Recognition of a head-tail adaptor protein by a nanobody

An exposed β-strand set among aromatic and acidic side chains poses a mixed chemical problem. Its backbone offers hydrogen bonds of strict geometry, the rings offer surface to bury, and the carboxylates need polar partners if they are to give up their water. The target in this study, a head-tail adaptor protein from Latilactobacillus, presented such a site to a nanobody of 119 residues. None of the designs was made or assayed, and all structures and outcomes were computed.

Target sequence, possibly one domain of the protein: MRIGAIQVGNILKGIDAFEDRIYTLKKIPETVLQENQTPFAQIHGLPVGENYYSSNKKFGEVASAQIAVYVQTNREAEQFLTQIETLLSTHEFECSFFEINPNYEYDLVVLTMRVNKYQKLK

Starting nanobody: EVQLVESGGGVVQPGGSLRLSCAASGFTIRRYAMSWVRQAPGKGPEWVSSIIGSRGSTLYADSVKGRFTISRDNSKNTLYLQMNSLRPEDTALYYCAKESSGTGAFDYSSQGTLVTVSS

Co-folded model of the target and the binder:
Amino acid sequence: MRIGAIQVGNILKGIDAFEDRIYTLKKIPETVLQENQTPFAQIHGLPVGENYYSSNKKFGEVASAQIAVYVQTNREAEQFLTQIETLLSTHEFECSFFEINPNYEYDLVVLTMRVNKYQKLK
Amino acid sequence: EVQLVESGGGVVQPGGSLRLSCAASGFTIRRYAMSWVRQAPGKGPEWVSSIIGSRGSTLYADSVKGRFTISRDNSKNTLYLQMNSLRPEDTALYYCAKESSGTGAFDYSSQGTLVTVSS
């Protein structure tokens, strides 16, 4: 569970806009939330899923994580979705699900991505 | 209510082409990984192709690479499979499937459309 989150967190350090505001497997500092220091990201581990491609097993999932990116607008969320998908794809992670929703507690927009690293089964 | 409705199957000669469609309702296909799966008579399911992510990365089984093209039209919420250079071994029931978030498992699939490749 934790390996995927750590790998994703390290990869996202390549996105300058986050600076040091990437919170891997840890709580977002209250000051970052209350001062709306967007953009910032939090990364959780996810369990590795079973490969459903049953009879000719194409890929096994080897790492999974959830990314939450906090921004001010839906437009920013879409821009980060594209940037993060492109960056992660160079490291063999693909985004299997995303959504963009308001966070009313802090008056922010949250991009949620579920990302998985695949390895071709031999 | 999630629904996947496929069409485009039929009988075709070896070397021919068919285009399958899968219309989705109840969810936005851009948000999920989508796949084509086939099942030949008397065989287990065989994964064919997937389209993944908002940018639409594509993946193919070795047996169809170079001959089949997966695509989608997000404005019509529809998934496609263009099948070229068809062979008798491509004969199968073809269905589309939606992956659940984060697991790789299919949580919904269509009923299937029969593709028969024969002389």

Residues were numbered sequentially along each chain, without an antibody scheme. In the starting model, the backbones of binder Arg31, Ala33 and Gly53 hydrogen-bonded to those of target Phe98, Ser96 and Cys95, respectively. Binder Arg30 and Ser54 reached a neighbouring helix, while binder Phe106 lay against target Tyr52 and Tyr53. Each variant carried changes to the nanobody and was compared with the parent sequence, meaning the best design up to that point.

Leucine in place of Arg31, with tyrosine in place of Ser57, drew a prediction of far weaker binding. In the parent sequence, Arg31 had rested on target Phe98 and Ser57 had hydrogen-bonded to target Glu94. The variant could not be placed reliably on the target, so its own contacts were unknown, and the starting design was kept.

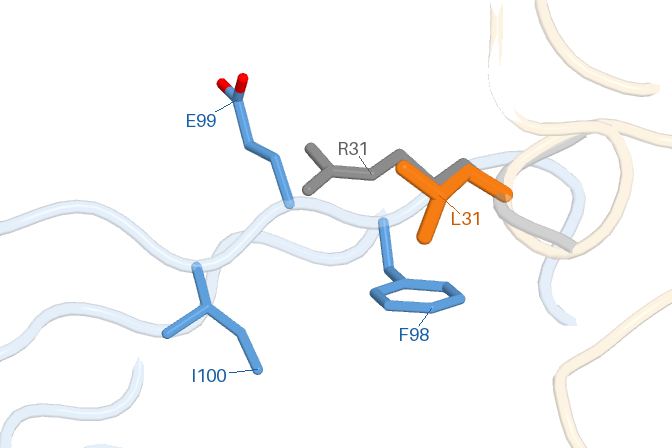
Leucine (orange) in place of Arg31 (gray), overlaid on the parent pose, with target Phe98, Glu99 and Ile100 (blue). Each close-up shows one of several predicted models, with close polar atoms joined by dashes; a bond that most other predictions lack is treated as absent in the text.

Methionine in place of Gly53 and arginine in place of Ser57 produced much looser predicted binding than the parent sequence. Gly53 had met the backbone of target Cys95, where a side chain may have found little room. Arginine could in principle have paired with target Glu94, but no dependable model emerged to show this.

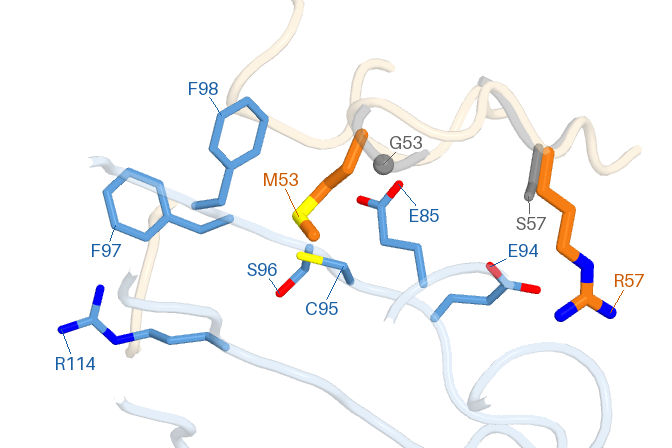
Methionine and arginine in place of Gly53 and Ser57, overlaid on the parent pose near target Glu94 and Cys95.

The variant with tyrosine in place of Arg31 and asparagine in place of Tyr32 performed far worse than the parent sequence in the calculation. The original residues had lain against target Phe98 and Phe97, respectively. Altering both may have disturbed the loop's fit over these rings, although the new arrangement was too uncertain to implicate either change.

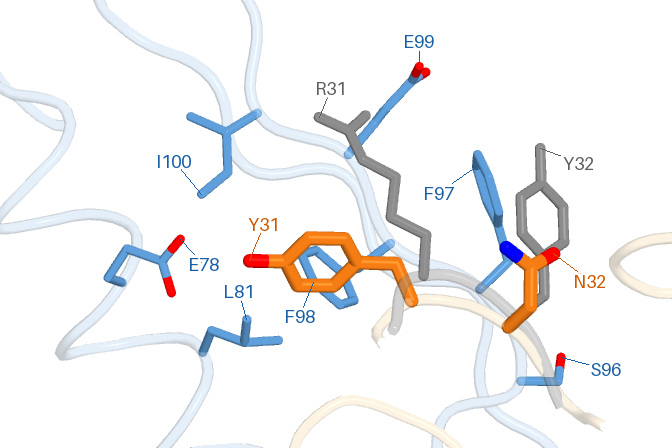
Tyrosine and asparagine in place of Arg31 and Tyr32, superimposed on the parent pose beside target Phe97 and Phe98.

Tryptophan in place of Tyr32, with leucine in place of Gly102, was predicted to impair binding. Tyr32 had leaned on target Phe97, whereas Gly102 had only grazed target Arg114. Both changes added bulk, but without a trustworthy structure, crowding remained a conjecture.

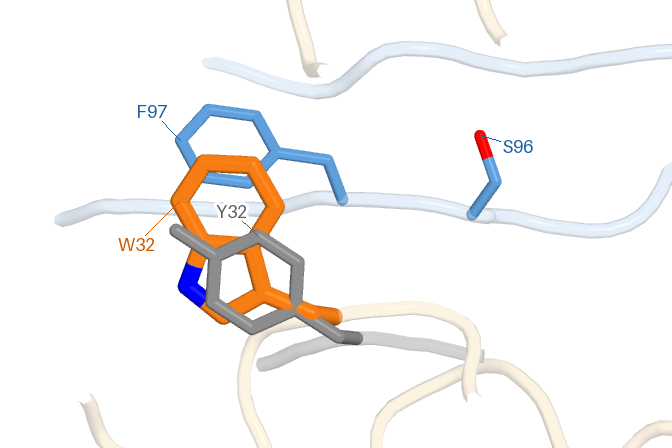
Tryptophan in place of Tyr32, with target Ser96 and Phe97.

With histidine in place of Arg55 and aspartate in place of Thr103, computed affinity declined relative to the parent sequence. Arg55 had bonded through its backbone to target Glu85, and Thr103 had brushed target Gly49, Glu50 and Glu61. The new contacts were unresolved, but losing a positive charge and adding a negative one plausibly suited these acidic surroundings poorly.

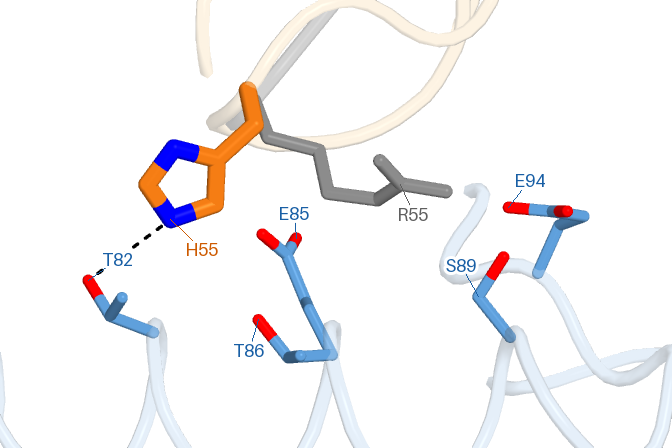
Histidine in place of Arg55, with target Glu85, Ser89 and Glu94.

When valine in place of Tyr32 and glutamine in place of Ile52 were assessed, the modelled binder fell far short of the parent sequence. The old side chains had sat against target Phe97 and Glu94, respectively. Each change reduced the nonpolar surface available for packing, a possible cost that could not be checked because the variant found no clear orientation.

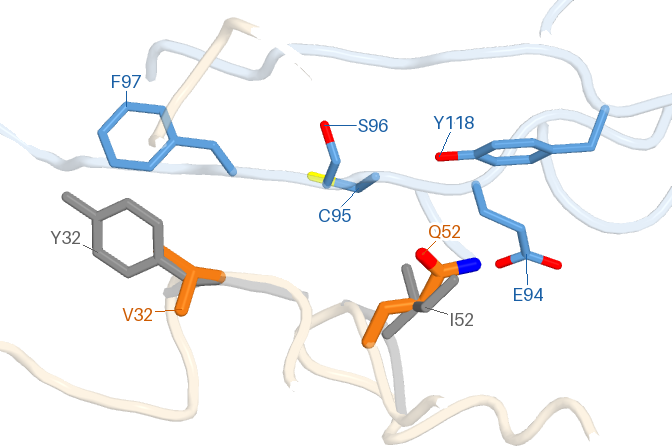
Valine and glutamine in place of Tyr32 and Ile52, overlaid on the parent pose near target Glu94, Phe97 and Tyr118.

For glycine in place of Ser35 and proline in place of Ser54, the predicted verdict was far worse. Ser35 had scarcely reached target Tyr53, but Ser54 had nestled against target Leu81 and Phe98 and bonded to Glu85 through both backbone and side chain. Proline lacks a hydroxyl and an amide hydrogen, which suggested a cause, though no reliable complex supported it and the glycine may have contributed.

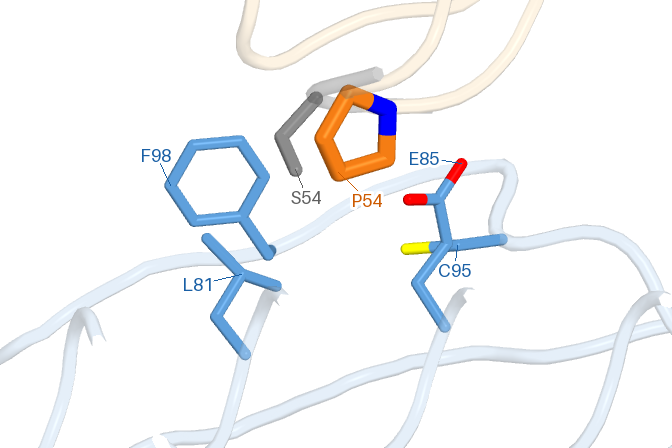
Proline in place of Ser54, with target Leu81, Glu85 and Phe98.

Leucine in place of Tyr32 and histidine in place of Gly102 gave much looser computed binding than the parent sequence. The changes removed the ring beside target Phe97 and introduced one near target Arg114. The variant's placement was uncertain, and the contacts did not reveal which mattered more.

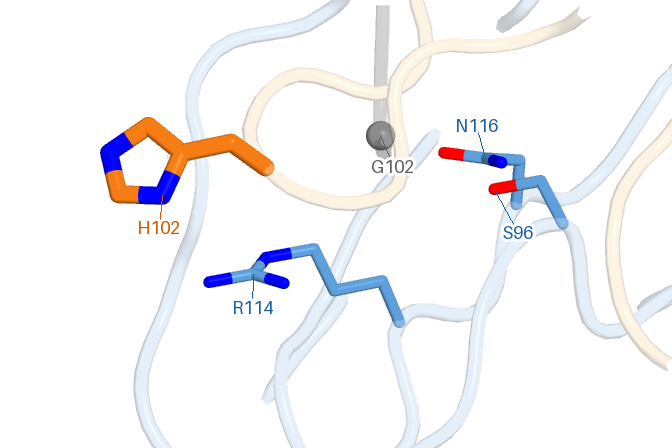
Histidine in place of Gly102, superimposed on the parent pose with target Ser96, Arg114 and Asn116.

Against the target, the variant with serine in place of Arg30 and asparagine in place of Arg31 was predicted to perform far worse than the parent sequence. Both arginines had contacted target Phe98, and Arg30 had formed a salt bridge with target Glu78. No credible pose was obtained, but short, neutral residues could not have preserved that ion pair.

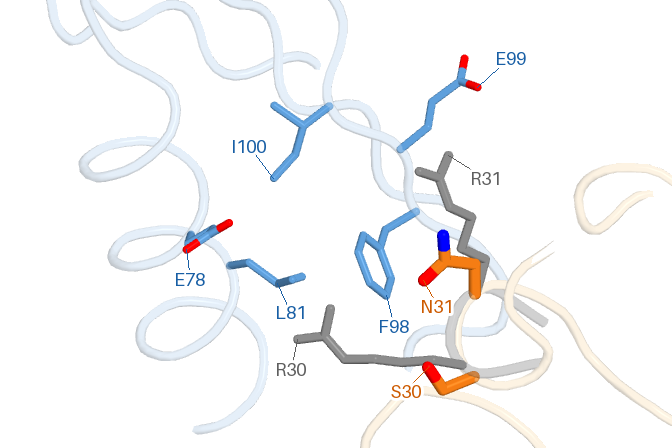
Serine and asparagine in place of Arg30 and Arg31, with target Glu78 and Phe98.

Tyrosine in place of Arg31, with proline in place of Gly53, probably weakened binding, according to the calculation. Both original residues had made backbone hydrogen bonds to the target strand, at Phe98 and Cys95. Proline restricts backbone geometry and may have disrupted this pairing, although the variant's contacts could not be established.

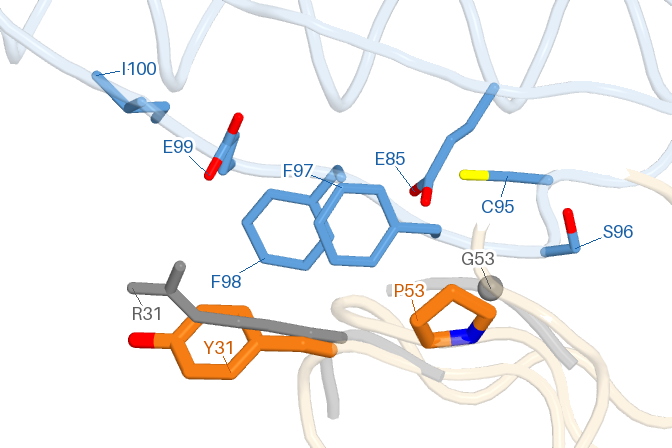
Tyrosine and proline in place of Arg31 and Gly53, with target Cys95 and Phe98.

With phenylalanine in place of Gly104 and valine in place of Ala105, affinity in silico fell below that of the parent sequence. The small original residues had made only glancing contact around target Glu50, Tyr52 and Glu61. The larger ones yielded no well-defined complex, and the contacts left the decline unexplained.

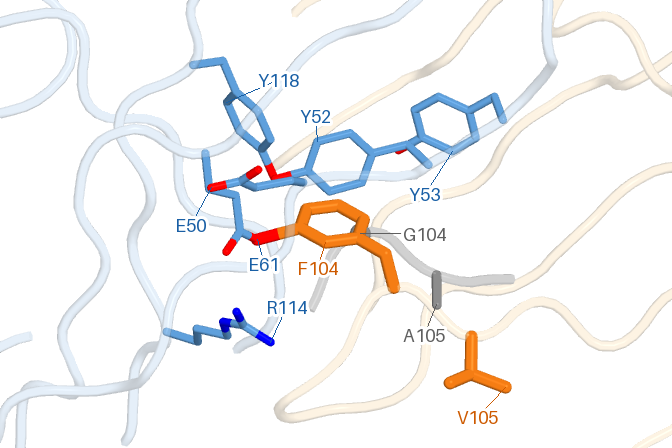
Phenylalanine and valine in place of Gly104 and Ala105, with target Glu50, Tyr52 and Glu61.

Assessed with isoleucine in place of Gly53 and histidine in place of Arg55, the binder was predicted to underperform the parent sequence by a wide margin. These positions had supplied backbone hydrogen bonds to target Cys95 and Glu85. The new geometry was undetermined, but the result again fitted a need for glycine's small size or flexibility.

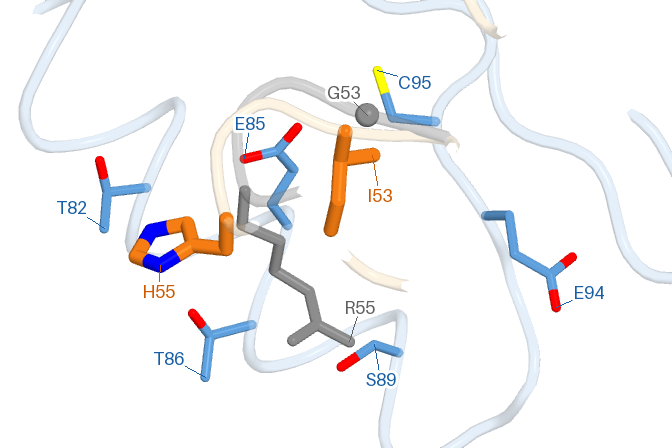
Isoleucine and histidine in place of Gly53 and Arg55, with target Glu85 and Cys95.

Valine in place of Arg30, with tyrosine in place of the binder's Glu99, was judged worse in the computation. Valine could not reproduce the salt bridge to target Glu78, and tyrosine added bulk where the glutamate had lightly touched target Tyr53 and Tyr118. Either might have been responsible, and no settled structure distinguished them.

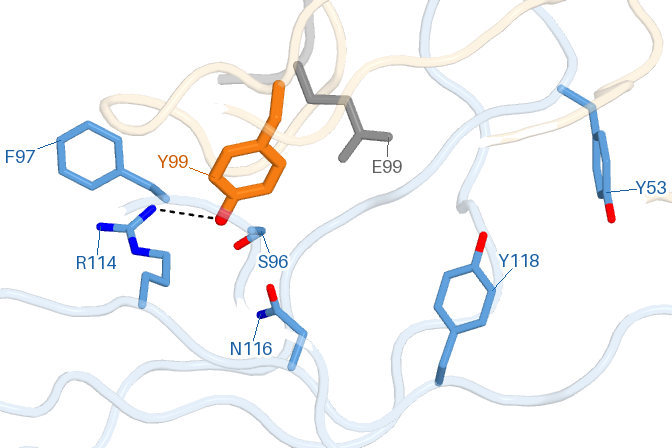
Tyrosine in place of binder Glu99, with target Tyr53, Ser96 and Tyr118.

Lysine in place of Ala33 and serine in place of Gly53 produced far looser predicted binding than the parent sequence, which was still the starting design. The original residues had paired with the backbone of target Ser96 and Cys95. Larger side chains may have held the chains apart, though the model was too uncertain to show it.

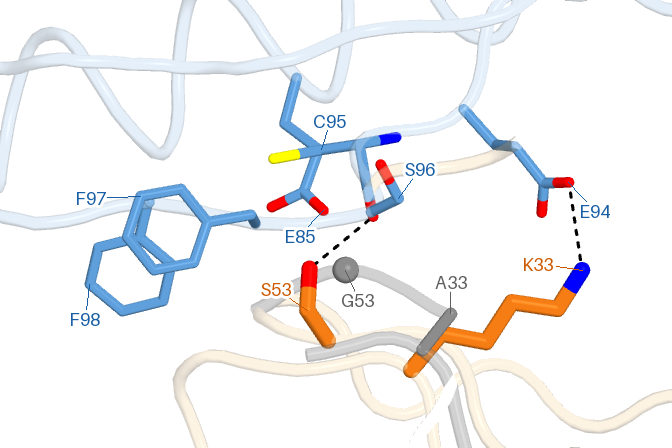
Lysine and serine in place of Ala33 and Gly53, with target Cys95 and Ser96.

The variant with histidine in place of Arg31 and tryptophan in place of Phe106 performed better than the parent sequence in the prediction, and both changes were carried forward. His31 kept the packing and backbone pairing with target Phe98 and added a side-chain hydrogen bond to that residue's backbone. Trp106 lay against target Glu50 and Tyr52, where phenylalanine had met Tyr52 and Tyr53.

Elsewhere, binder Trp47 gained contact with target Tyr52, binder Arg55 formed a salt bridge with target Glu94, and binder Gly104 paired with the backbone of target Glu50. A hydrogen bond from binder Glu46 to target Ser55 was lost, as was the packing of binder Ser101 against target Phe97. The gain could have come from either change or from this wider adjustment.

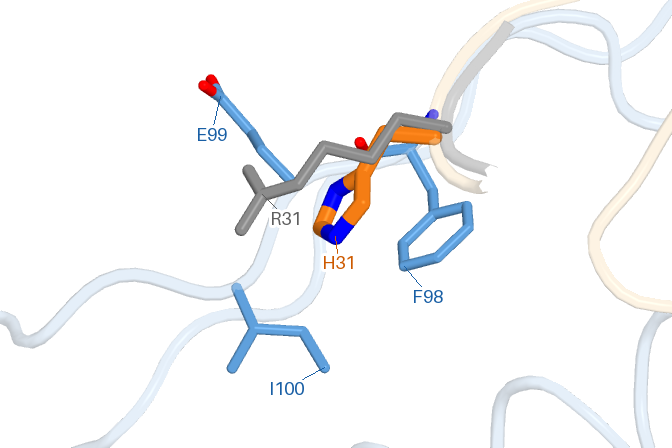
Histidine in place of Arg31, with target Phe98, Glu99 and Ile100.

Asparagine in place of Tyr32, with phenylalanine in place of Ile52, was predicted to improve binding, and this variant became the parent sequence. Ile52 had by then rested on target Tyr118, whereas Phe52 also reached target Glu94 and Cys95, suggesting that the broad ring filled the space better. Asn32 retained the contact with target Phe97. Binder Val37, Leu59 and Ser101 gained packing against target Tyr52, Tyr118 and Phe97, respectively, while binder Trp47 left target Tyr53. The same asparagine had fared badly alongside Tyr31, so it appeared to be tolerated in this setting without being shown to help.

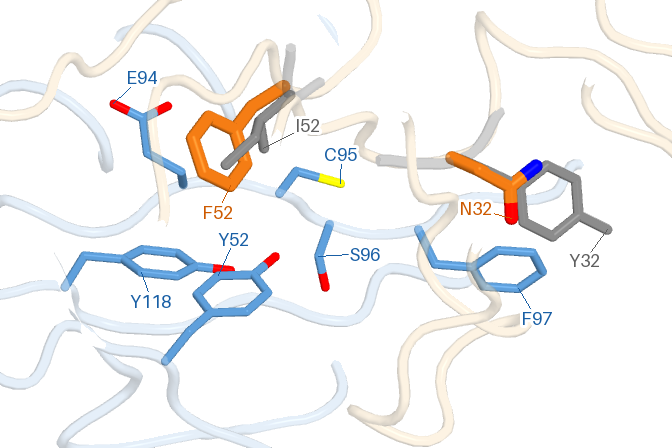
Asparagine and phenylalanine in place of Tyr32 and Ile52, with target Glu94, Cys95, Phe97 and Tyr118.

With serine in place of Arg30 and arginine in place of His31, computed affinity declined relative to the parent sequence, and neither change was kept. Ser30 lost the salt bridge to target Glu78 and only skimmed target Phe98. Arg31 preserved the packing and backbone pairing with Phe98 but lacked histidine's additional hydrogen bond. Both losses plausibly contributed.

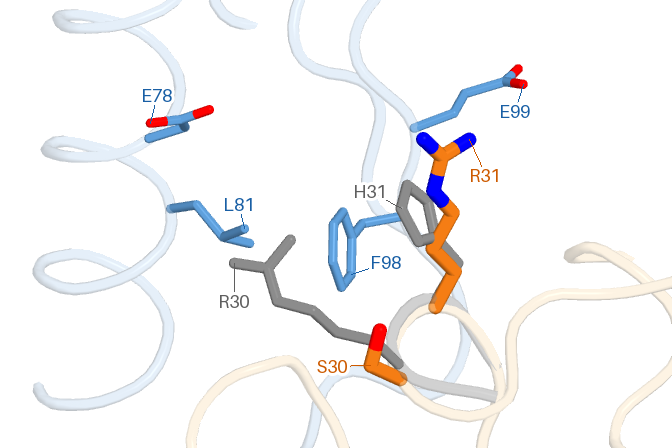
Serine and arginine in place of Arg30 and His31, with target Glu78 and Phe98.

The best design overall therefore carried His31, Asn32, Phe52 and Trp106. It was predicted to bind far better than the starting nanobody, and its interface was modelled with moderate confidence.

Final nanobody: EVQLVESGGGVVQPGGSLRLSCAASGFTIRHNAMSWVRQAPGKGPEWVSSIFGSRGSTLYADSVKGRFTISRDNSKNTLYLQMNSLRPEDTALYYCAKESSGTGAWDYSSQGTLVTVSS

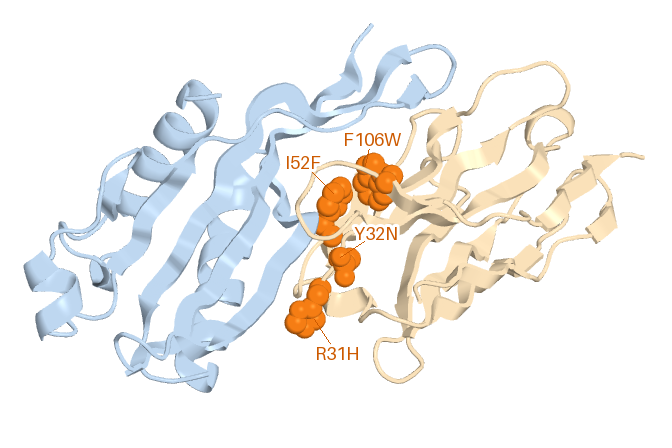
The final complex, with the target in pale blue, the binder in pale orange and the side chains that differ from the start as orange spheres.

Taken together, the predictions favored a binder whose backbone at positions 31, 33 and 53 paired with the target strand from Cys95 to Phe98. Small residues, Ala33 and Gly53, appeared to suit that close approach, and His31 added a hydrogen bond of its own. The target's acidic groups were met by a positive side chain, binder Arg30 at Glu78, and by small hydroxyl side chains, binder Ser54 at Glu85 and Ser57 at Glu94. Aromatic surface was favored at binder position 52, against target Tyr118, and at 106, against target Tyr52, while position 32 could contact target Phe97 without a ring.

The predictions disfavored variants that replaced binder Gly53 or Arg30, put proline at 53 or 54, exchanged Ser57 for a large residue, or added bulk or negative charge at positions 102 to 105. Because every change came with a partner, these preferences remained inferences. The favored designs kept the backbone pairing and its polar anchors and extended the aromatic packing around them.